Interviewer: The target is a YdaS family helix-turn-helix protein from Gammaproteobacteria: PMDTLHPDSLVIERLGGPVKLARRLGISNRQRVQNWKARGIPADVLLANPWLRRKVMQARAEAERAGQEMVNAA

The starting binder is a nanobody, numbered sequentially along its chain: QVQLVESGGGLVQAGGSLRLSCGASGTTSSIFIMGWYRQASGKQRELVASIGFGDRTHYADSVKGRFTISRDNAKNTVYLQMNSLKPEDTAVYYCKALAFENLEFVDYWGQGTQVTVSS

Where does it sit?

Designer: Its CDR loops and framework meet the target's N-terminal tail, around Met2 to His6, and two helical stretches, Pro7 to Arg14 and Glu62 to Val71. All structures and binding effects here are computed, not measured. Mutations are always in the binder, and the residues they touch are the target's. Each mutant is compared with the reference, the best design so far.

Interviewer: Phe53 in CDR2 rests on His6 and Pro7, and Leu103 in CDR3 on Glu13 and Arg14. Could phenylalanine 53 to valine with leucine 103 to phenylalanine boost affinity?

Designer: No, predicted binding drops sharply, and no reliable pose emerges. Valine may be too short or phenylalanine too bulky; the pair doesn't say which.

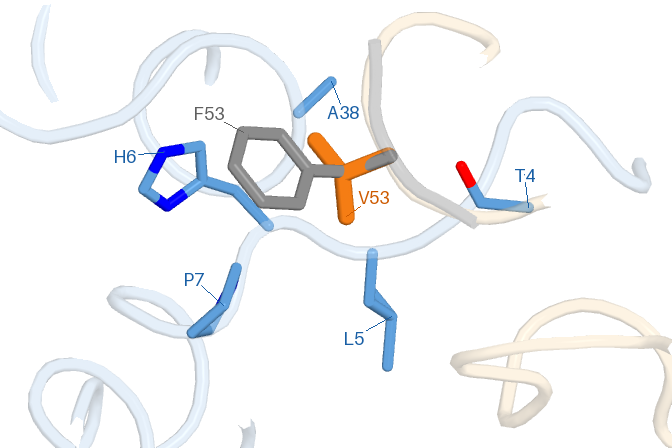
Phenylalanine 53 to valine near target His6 and Pro7, with the old side chain gray, the new one orange and target residues blue. Dashes in these pictures mark polar contacts in a single prediction; the description keeps to bonds found in a majority of the models.

Interviewer: CDR3's Phe100 lies against Leu10. Explain what phenylalanine 100 to tyrosine does, together with phenylalanine 53 to tyrosine.

Designer: They enhance predicted binding, and this mutant becomes the reference. Both rings keep their packing. Tyr100 adds a hydrogen bond to Arg14, and Tyr53's backbone adds one to Thr4, though binder Phe105 loses touch with Glu62. Adding polar bonds while keeping the rings plausibly helps, but neither mutation earns sole credit.

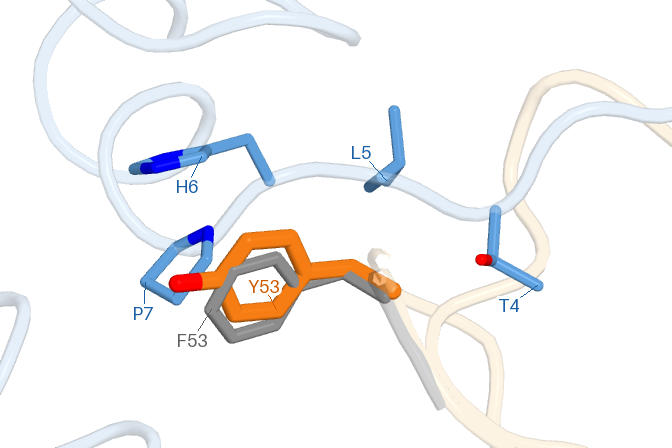
Phenylalanine 53 to tyrosine, with target Thr4, His6 and Pro7.

Interviewer: Give a verdict on tyrosine 53 to glycine, which takes that ring off His6 and Pro7: tighter, looser or the same?

Designer: Looser, by prediction. Glycine only grazes Thr4 and Leu5, and the packing and backbone bond both go. The ring probably supplies contact surface and helps hold the loop in place.

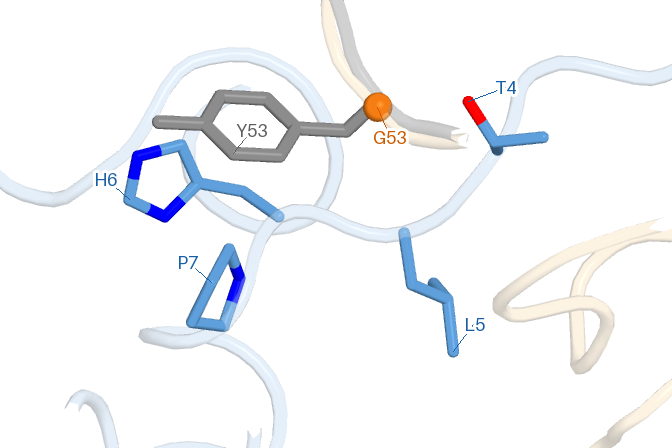
Tyrosine 53 to glycine beside target Thr4 through Pro7.

Interviewer: Ile31 in CDR1 makes a backbone-to-backbone hydrogen bond with Leu5. Does isoleucine 31 to histidine cost us anything?

Designer: Yes, much of the predicted binding, and the model finds no convincing placement. Histidine could make the same backbone bond, so that contact doesn't explain the loss. Perhaps isoleucine helps shape the loop.

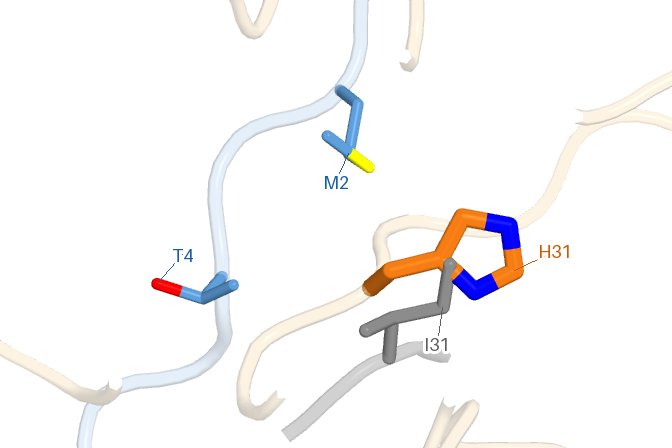
Isoleucine 31 to histidine, overlaid on the reference pose near target Met2 and Thr4.

Interviewer: In CDR1, Phe32 sits against Leu5, Pro7 and Ala63, while Gly35 just brushes Met70. Should phenylalanine 32 to tyrosine with glycine 35 to aspartate go into affinity maturation?

Designer: No, they seem to undermine predicted binding severely, leaving the pose uncertain. Both bring polar groups to nonpolar surroundings, where shedding water is costly, so either could be responsible.

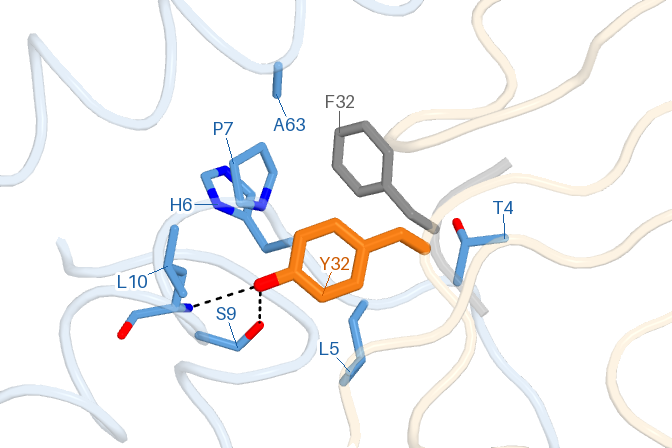
Phenylalanine 32 to tyrosine among target Leu5, Pro7 and Ala63.

Interviewer: CDR1's Ile33 touches Met70, and CDR3's Phe105 covers Leu10 and Ala66. Could isoleucine 33 to tryptophan plus phenylalanine 105 to leucine strengthen binding?

Designer: No, the prediction is far weaker, without a dependable complex. Tryptophan might crowd Met70, while leucine might leave a gap between the helices.

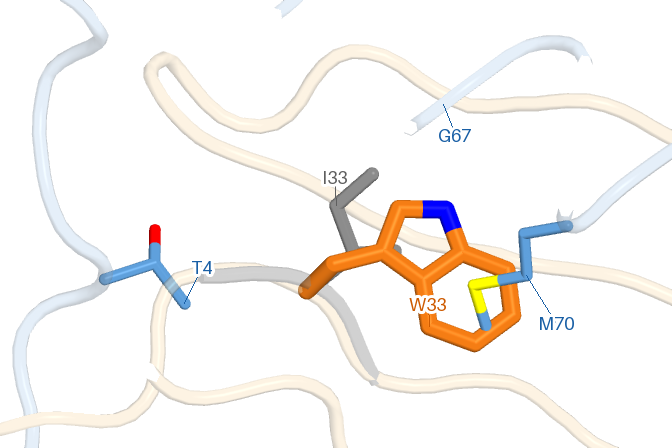
Isoleucine 33 to tryptophan, overlaid on the reference pose by target Gly67 and Met70.

Interviewer: Thr28 in CDR1 leans on Met2. What does threonine 28 to tryptophan do alongside phenylalanine 105 to valine?

Designer: The pair greatly impairs modelled binding, and no clear pose forms. Valine probably can't span Leu10 and Ala66 as the ring does, though tryptophan's bulk could also interfere.

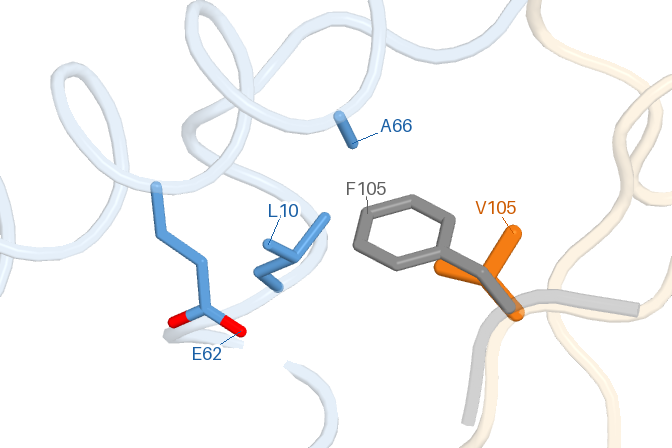
Phenylalanine 105 to valine, overlaid on the reference pose near target Leu10, Glu62 and Ala66.

Interviewer: And your verdict on phenylalanine 105 to leucine alone, at that same Leu10 and Ala66 patch?

Designer: Predicted to be much looser, again with no trustworthy pose. Leucine is hydrophobic too, so the ring's size and flat shape seem to matter. This mutation could account for the earlier loss alongside Trp33, leaving that tryptophan's own effect unknown.

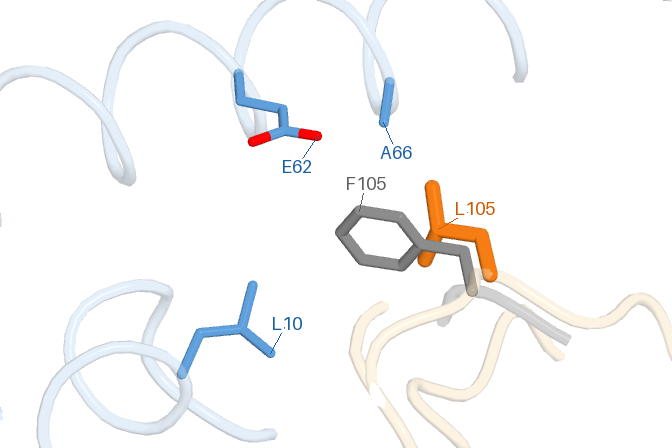
Phenylalanine 105 to leucine, with target Leu10, Glu62 and Ala66.

Interviewer: His58 in CDR2 contacts Val71. Is there a cost to histidine 58 to aspartate?

Designer: No, predicted binding holds about level, and the reference stays. Aspartate still touches Val71. Since a smaller, charged residue serves about as well, this is probably an undemanding edge of the interface.

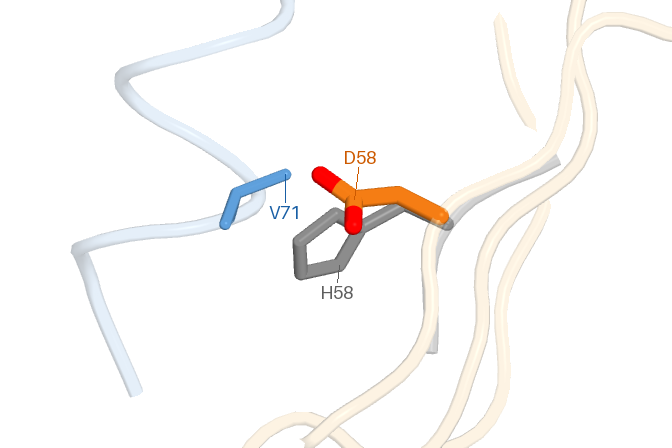
Histidine 58 to aspartate next to target Val71.

Interviewer: CDR2's Gly52 skims Thr4, and Tyr100 engages Leu10 and Arg14. Should we adopt glycine 52 to serine with tyrosine 100 to leucine?

Designer: No, they appear to weaken binding in the model. Ser52 gains a backbone hydrogen bond to Thr4, and Leu100 packs against Leu5 and Leu10, but the Arg14 bond disappears. Losing it and the ring may outweigh the gains, although serine could also strain the loop.

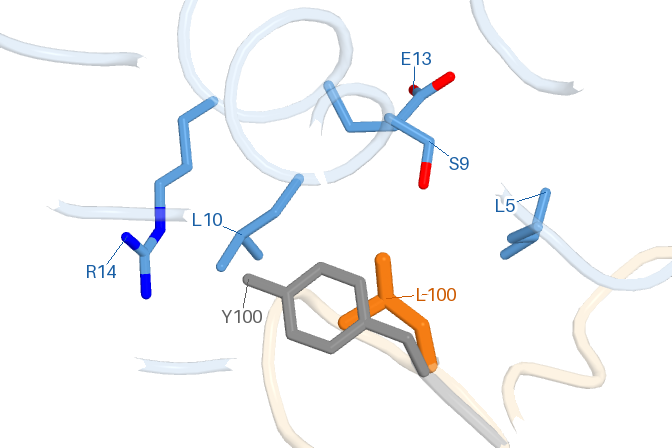
Tyrosine 100 to leucine near target Leu5, Leu10 and Arg14.

Interviewer: Ile31 bonds to Leu5, and Phe32 nestles against Leu5, Pro7 and Ala63. Could isoleucine 31 to phenylalanine with phenylalanine 32 to leucine improve affinity?

Designer: No, computed affinity falls steeply and the placement is unresolved. The loop is just as hydrophobic with its ring moved one position, which suggests that shape matters here.

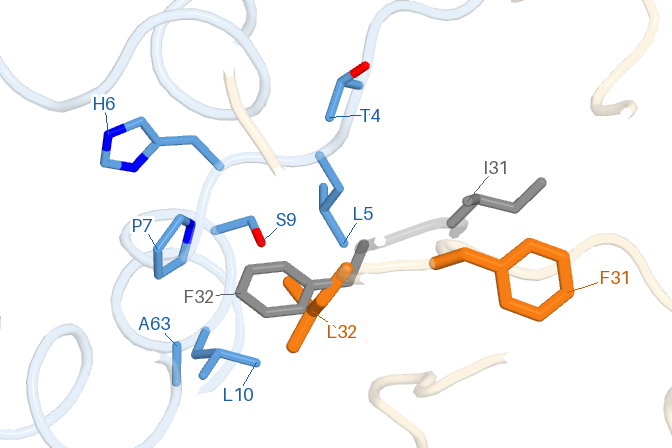
Isoleucine 31 to phenylalanine and phenylalanine 32 to leucine, with target Leu5, Pro7 and Ala63.

Interviewer: Explain the effect of isoleucine 31 to valine, by Leu5, with isoleucine 33 to alanine, by Met70.

Designer: They badly impair predicted binding, with no settled pose. Both remove carbon, so cavities or a slacker CDR1 are plausible. Alanine is the bigger cut, but the effects can't be separated.

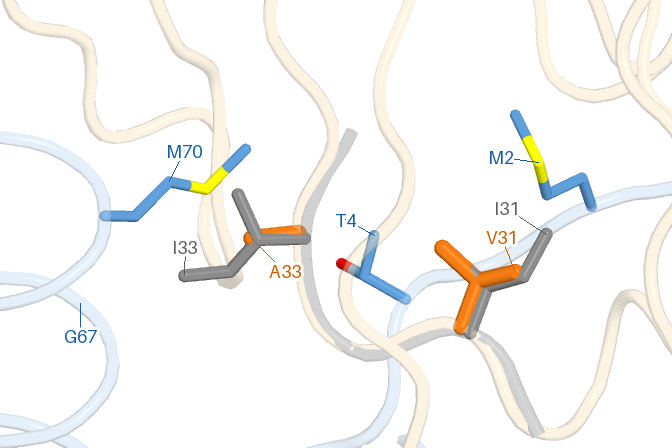
Isoleucine 31 to valine and isoleucine 33 to alanine, near target Met2, Thr4 and Met70.

Interviewer: Phe32 and Phe105 each touch both helices. Phenylalanine 32 to tryptophan with phenylalanine 105 to isoleucine: tighter or looser?

Designer: Far looser in the prediction, which offers no credible arrangement. Isoleucine presumably shares leucine's shortcoming at 105, so this says little about tryptophan at 32.

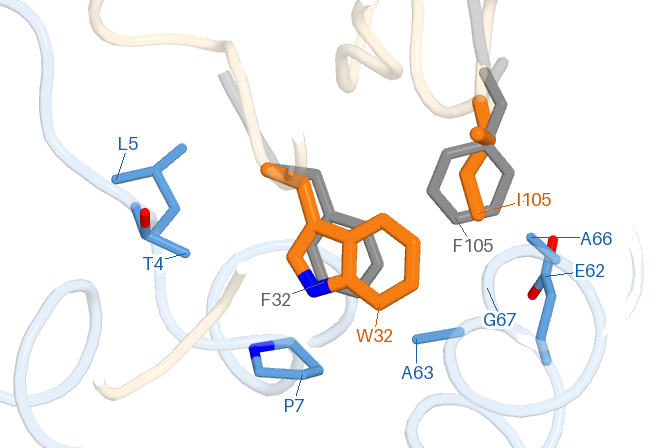
Phenylalanine 32 to tryptophan and phenylalanine 105 to isoleucine, with target Leu5, Pro7, Ala63 and Ala66.

Interviewer: CDR1's Ser30 lightly touches Leu5. Do we pay anything for serine 30 to threonine with phenylalanine 105 to arginine, over Leu10 and Ala66?

Designer: Yes, the predicted loss is large and the pose unreliable. Target Glu62 is nearby, but a flexible, charged side chain probably can't replace a ring on this nonpolar patch. Threonine's share is unknown.

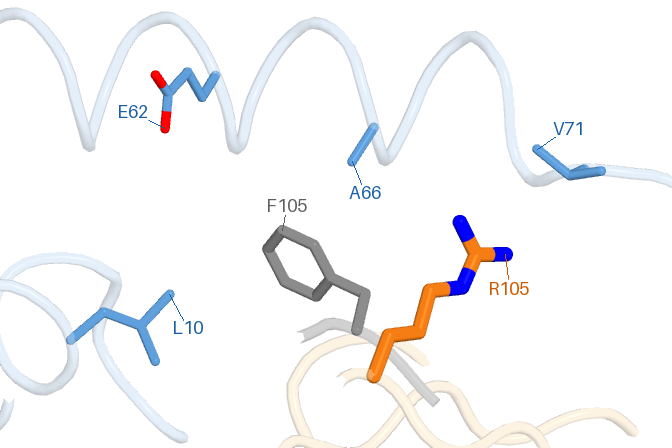
Phenylalanine 105 to arginine near target Leu10, Glu62 and Ala66.

Interviewer: Tyr53 covers His6 and Pro7, and Tyr100 meets Leu10 and Arg14. Do tyrosine 53 to isoleucine and tyrosine 100 to tryptophan belong in the maturation round?

Designer: No, modelled binding suffers heavily, and no pose is well supported. Isoleucine lacks the flat face, and tryptophan is bulkier and lacks the hydroxyl; either might spoil the fit.

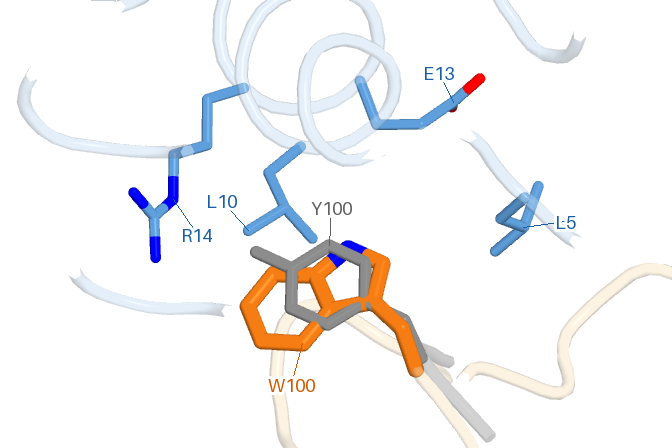
Tyrosine 100 to tryptophan beside target Leu10, Glu13 and Arg14.

Interviewer: Ser50, at CDR2, grazes Met70, and CDR3's Leu98 rests on Ala66. Could serine 50 to valine with leucine 98 to proline boost binding?

Designer: No, they likely reduce it, by the prediction. Both new residues pack against Met70, and proline keeps Ala66, but the binder shifts. Its Phe32 trades Ala63 for His6 and Leu10, and Ile33 reaches Ala66, while Thr28 leaves Met2 and Ile31 loses its bond to Leu5. The added packing apparently doesn't repay the weaker hold on the tail.

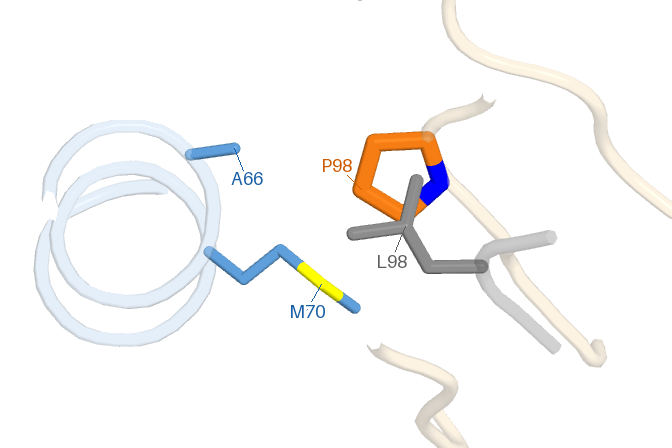
Leucine 98 to proline, with target Ala66 and Met70.

Interviewer: What happens with phenylalanine 32 to aspartate, against Leu5, Pro7 and Ala63, plus tyrosine 100 to leucine, against Leu10 and Arg14?

Designer: Predicted binding is greatly impaired, and the pose becomes indeterminate. The earlier mutant with Leu100 keeps a pose, so suspicion falls on putting a charge into Phe32's nonpolar seat, though that is an inference.

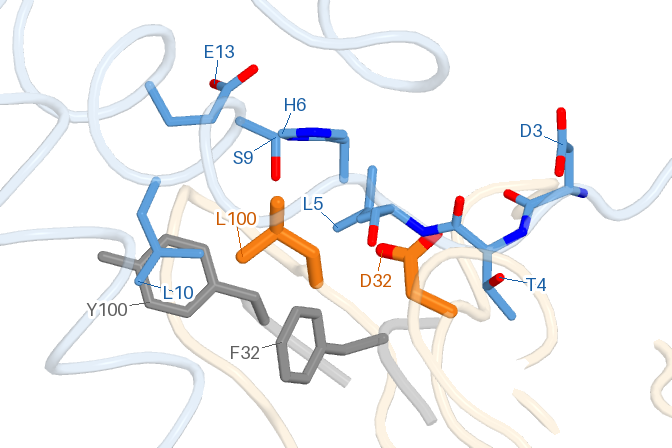
Phenylalanine 32 to aspartate and tyrosine 100 to leucine, overlaid on the reference pose near target Leu5 and Leu10.

Interviewer: CDR3's Asp107 has no lasting contact with the target. Your verdict on aspartate 107 to asparagine?

Designer: Tighter, as predicted, so this mutant becomes the reference. Asparagine makes no stable contact either, so the interface doesn't explain the gain. Removing the charge might alter the loop's conformation or longer-range electrostatics.

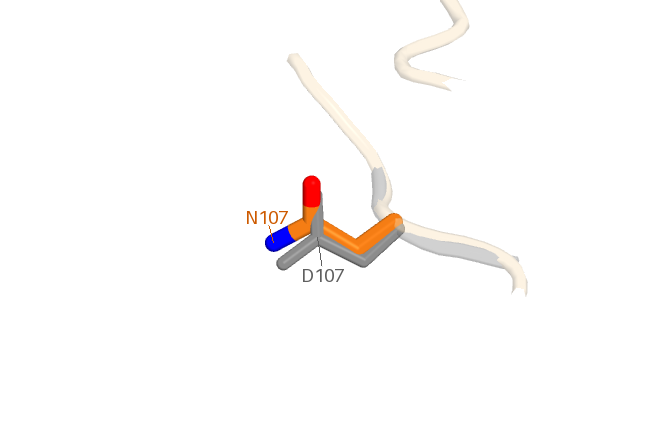
Aspartate 107 to asparagine, with no target residue close enough to draw.

Interviewer: CDR1's Met34 touches Met2, while CDR3's Glu104 has no consistent partner. Does methionine 34 to isoleucine with glutamate 104 to arginine cost anything?

Designer: No, predicted binding improves, and both are kept. Ile34 gives up Met2 and only brushes Met70, and Arg104 has no regular partner, so contacts don't account for it. CDR3 again loses a negative charge, but isoleucine could equally be responsible.

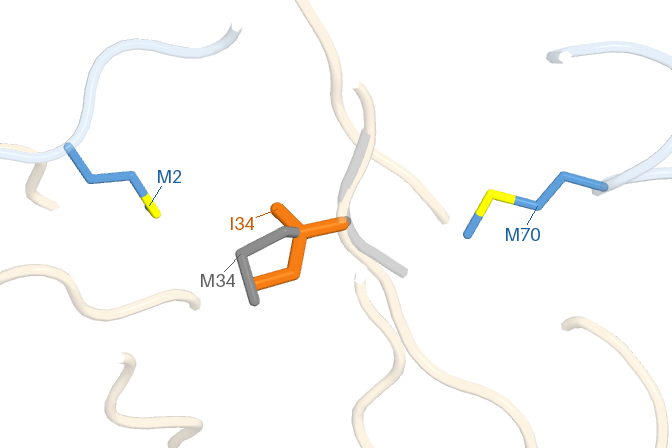
Methionine 34 to isoleucine, with target Met2 and Met70.

Interviewer: Which design comes out best?

Designer: That one, carrying Ile34, Tyr53, Tyr100, Arg104 and Asn107. It is predicted to bind far better than the start, with a confidently modelled interface.

Its sequence is: QVQLVESGGGLVQAGGSLRLSCGASGTTSSIFIIGWYRQASGKQRELVASIGYGDRTHYADSVKGRFTISRDNAKNTVYLQMNSLKPEDTAVYYCKALAYENLRFVNYWGQGTQVTVSS

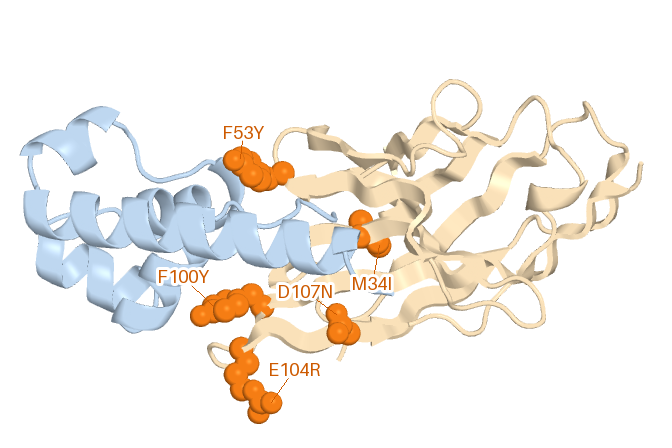
The final complex, with the target pale blue, the binder pale orange and side chains that differ from the start as orange spheres.

Interviewer: So what does this target want from a binder?

Designer: The predictions favor aromatic rings on its nonpolar patches: binder Phe105 across Leu10 and Ala66, Tyr53 on His6 and Pro7, Tyr100 on Leu10 with a hydrogen bond to Arg14, and Phe32 among Leu5, Pro7 and Ala63. Single mutations support 105 and 53; the evidence for 100 and 32 comes from pairs.

They also favor keeping Ile31, whose backbone holds the target's tail, and probably Ile33 on Met70. The binder's framework adds hydrogen bonds, unaltered throughout, from Arg71, Asn73 and Asn76 to the tail and from Tyr37 to Met70. Position 58 tolerates aspartate, and a less acidic CDR3 may help.

They argue against shrinking those rings, putting charges on the nonpolar patches, or gaining packing at the expense of the hold on the tail.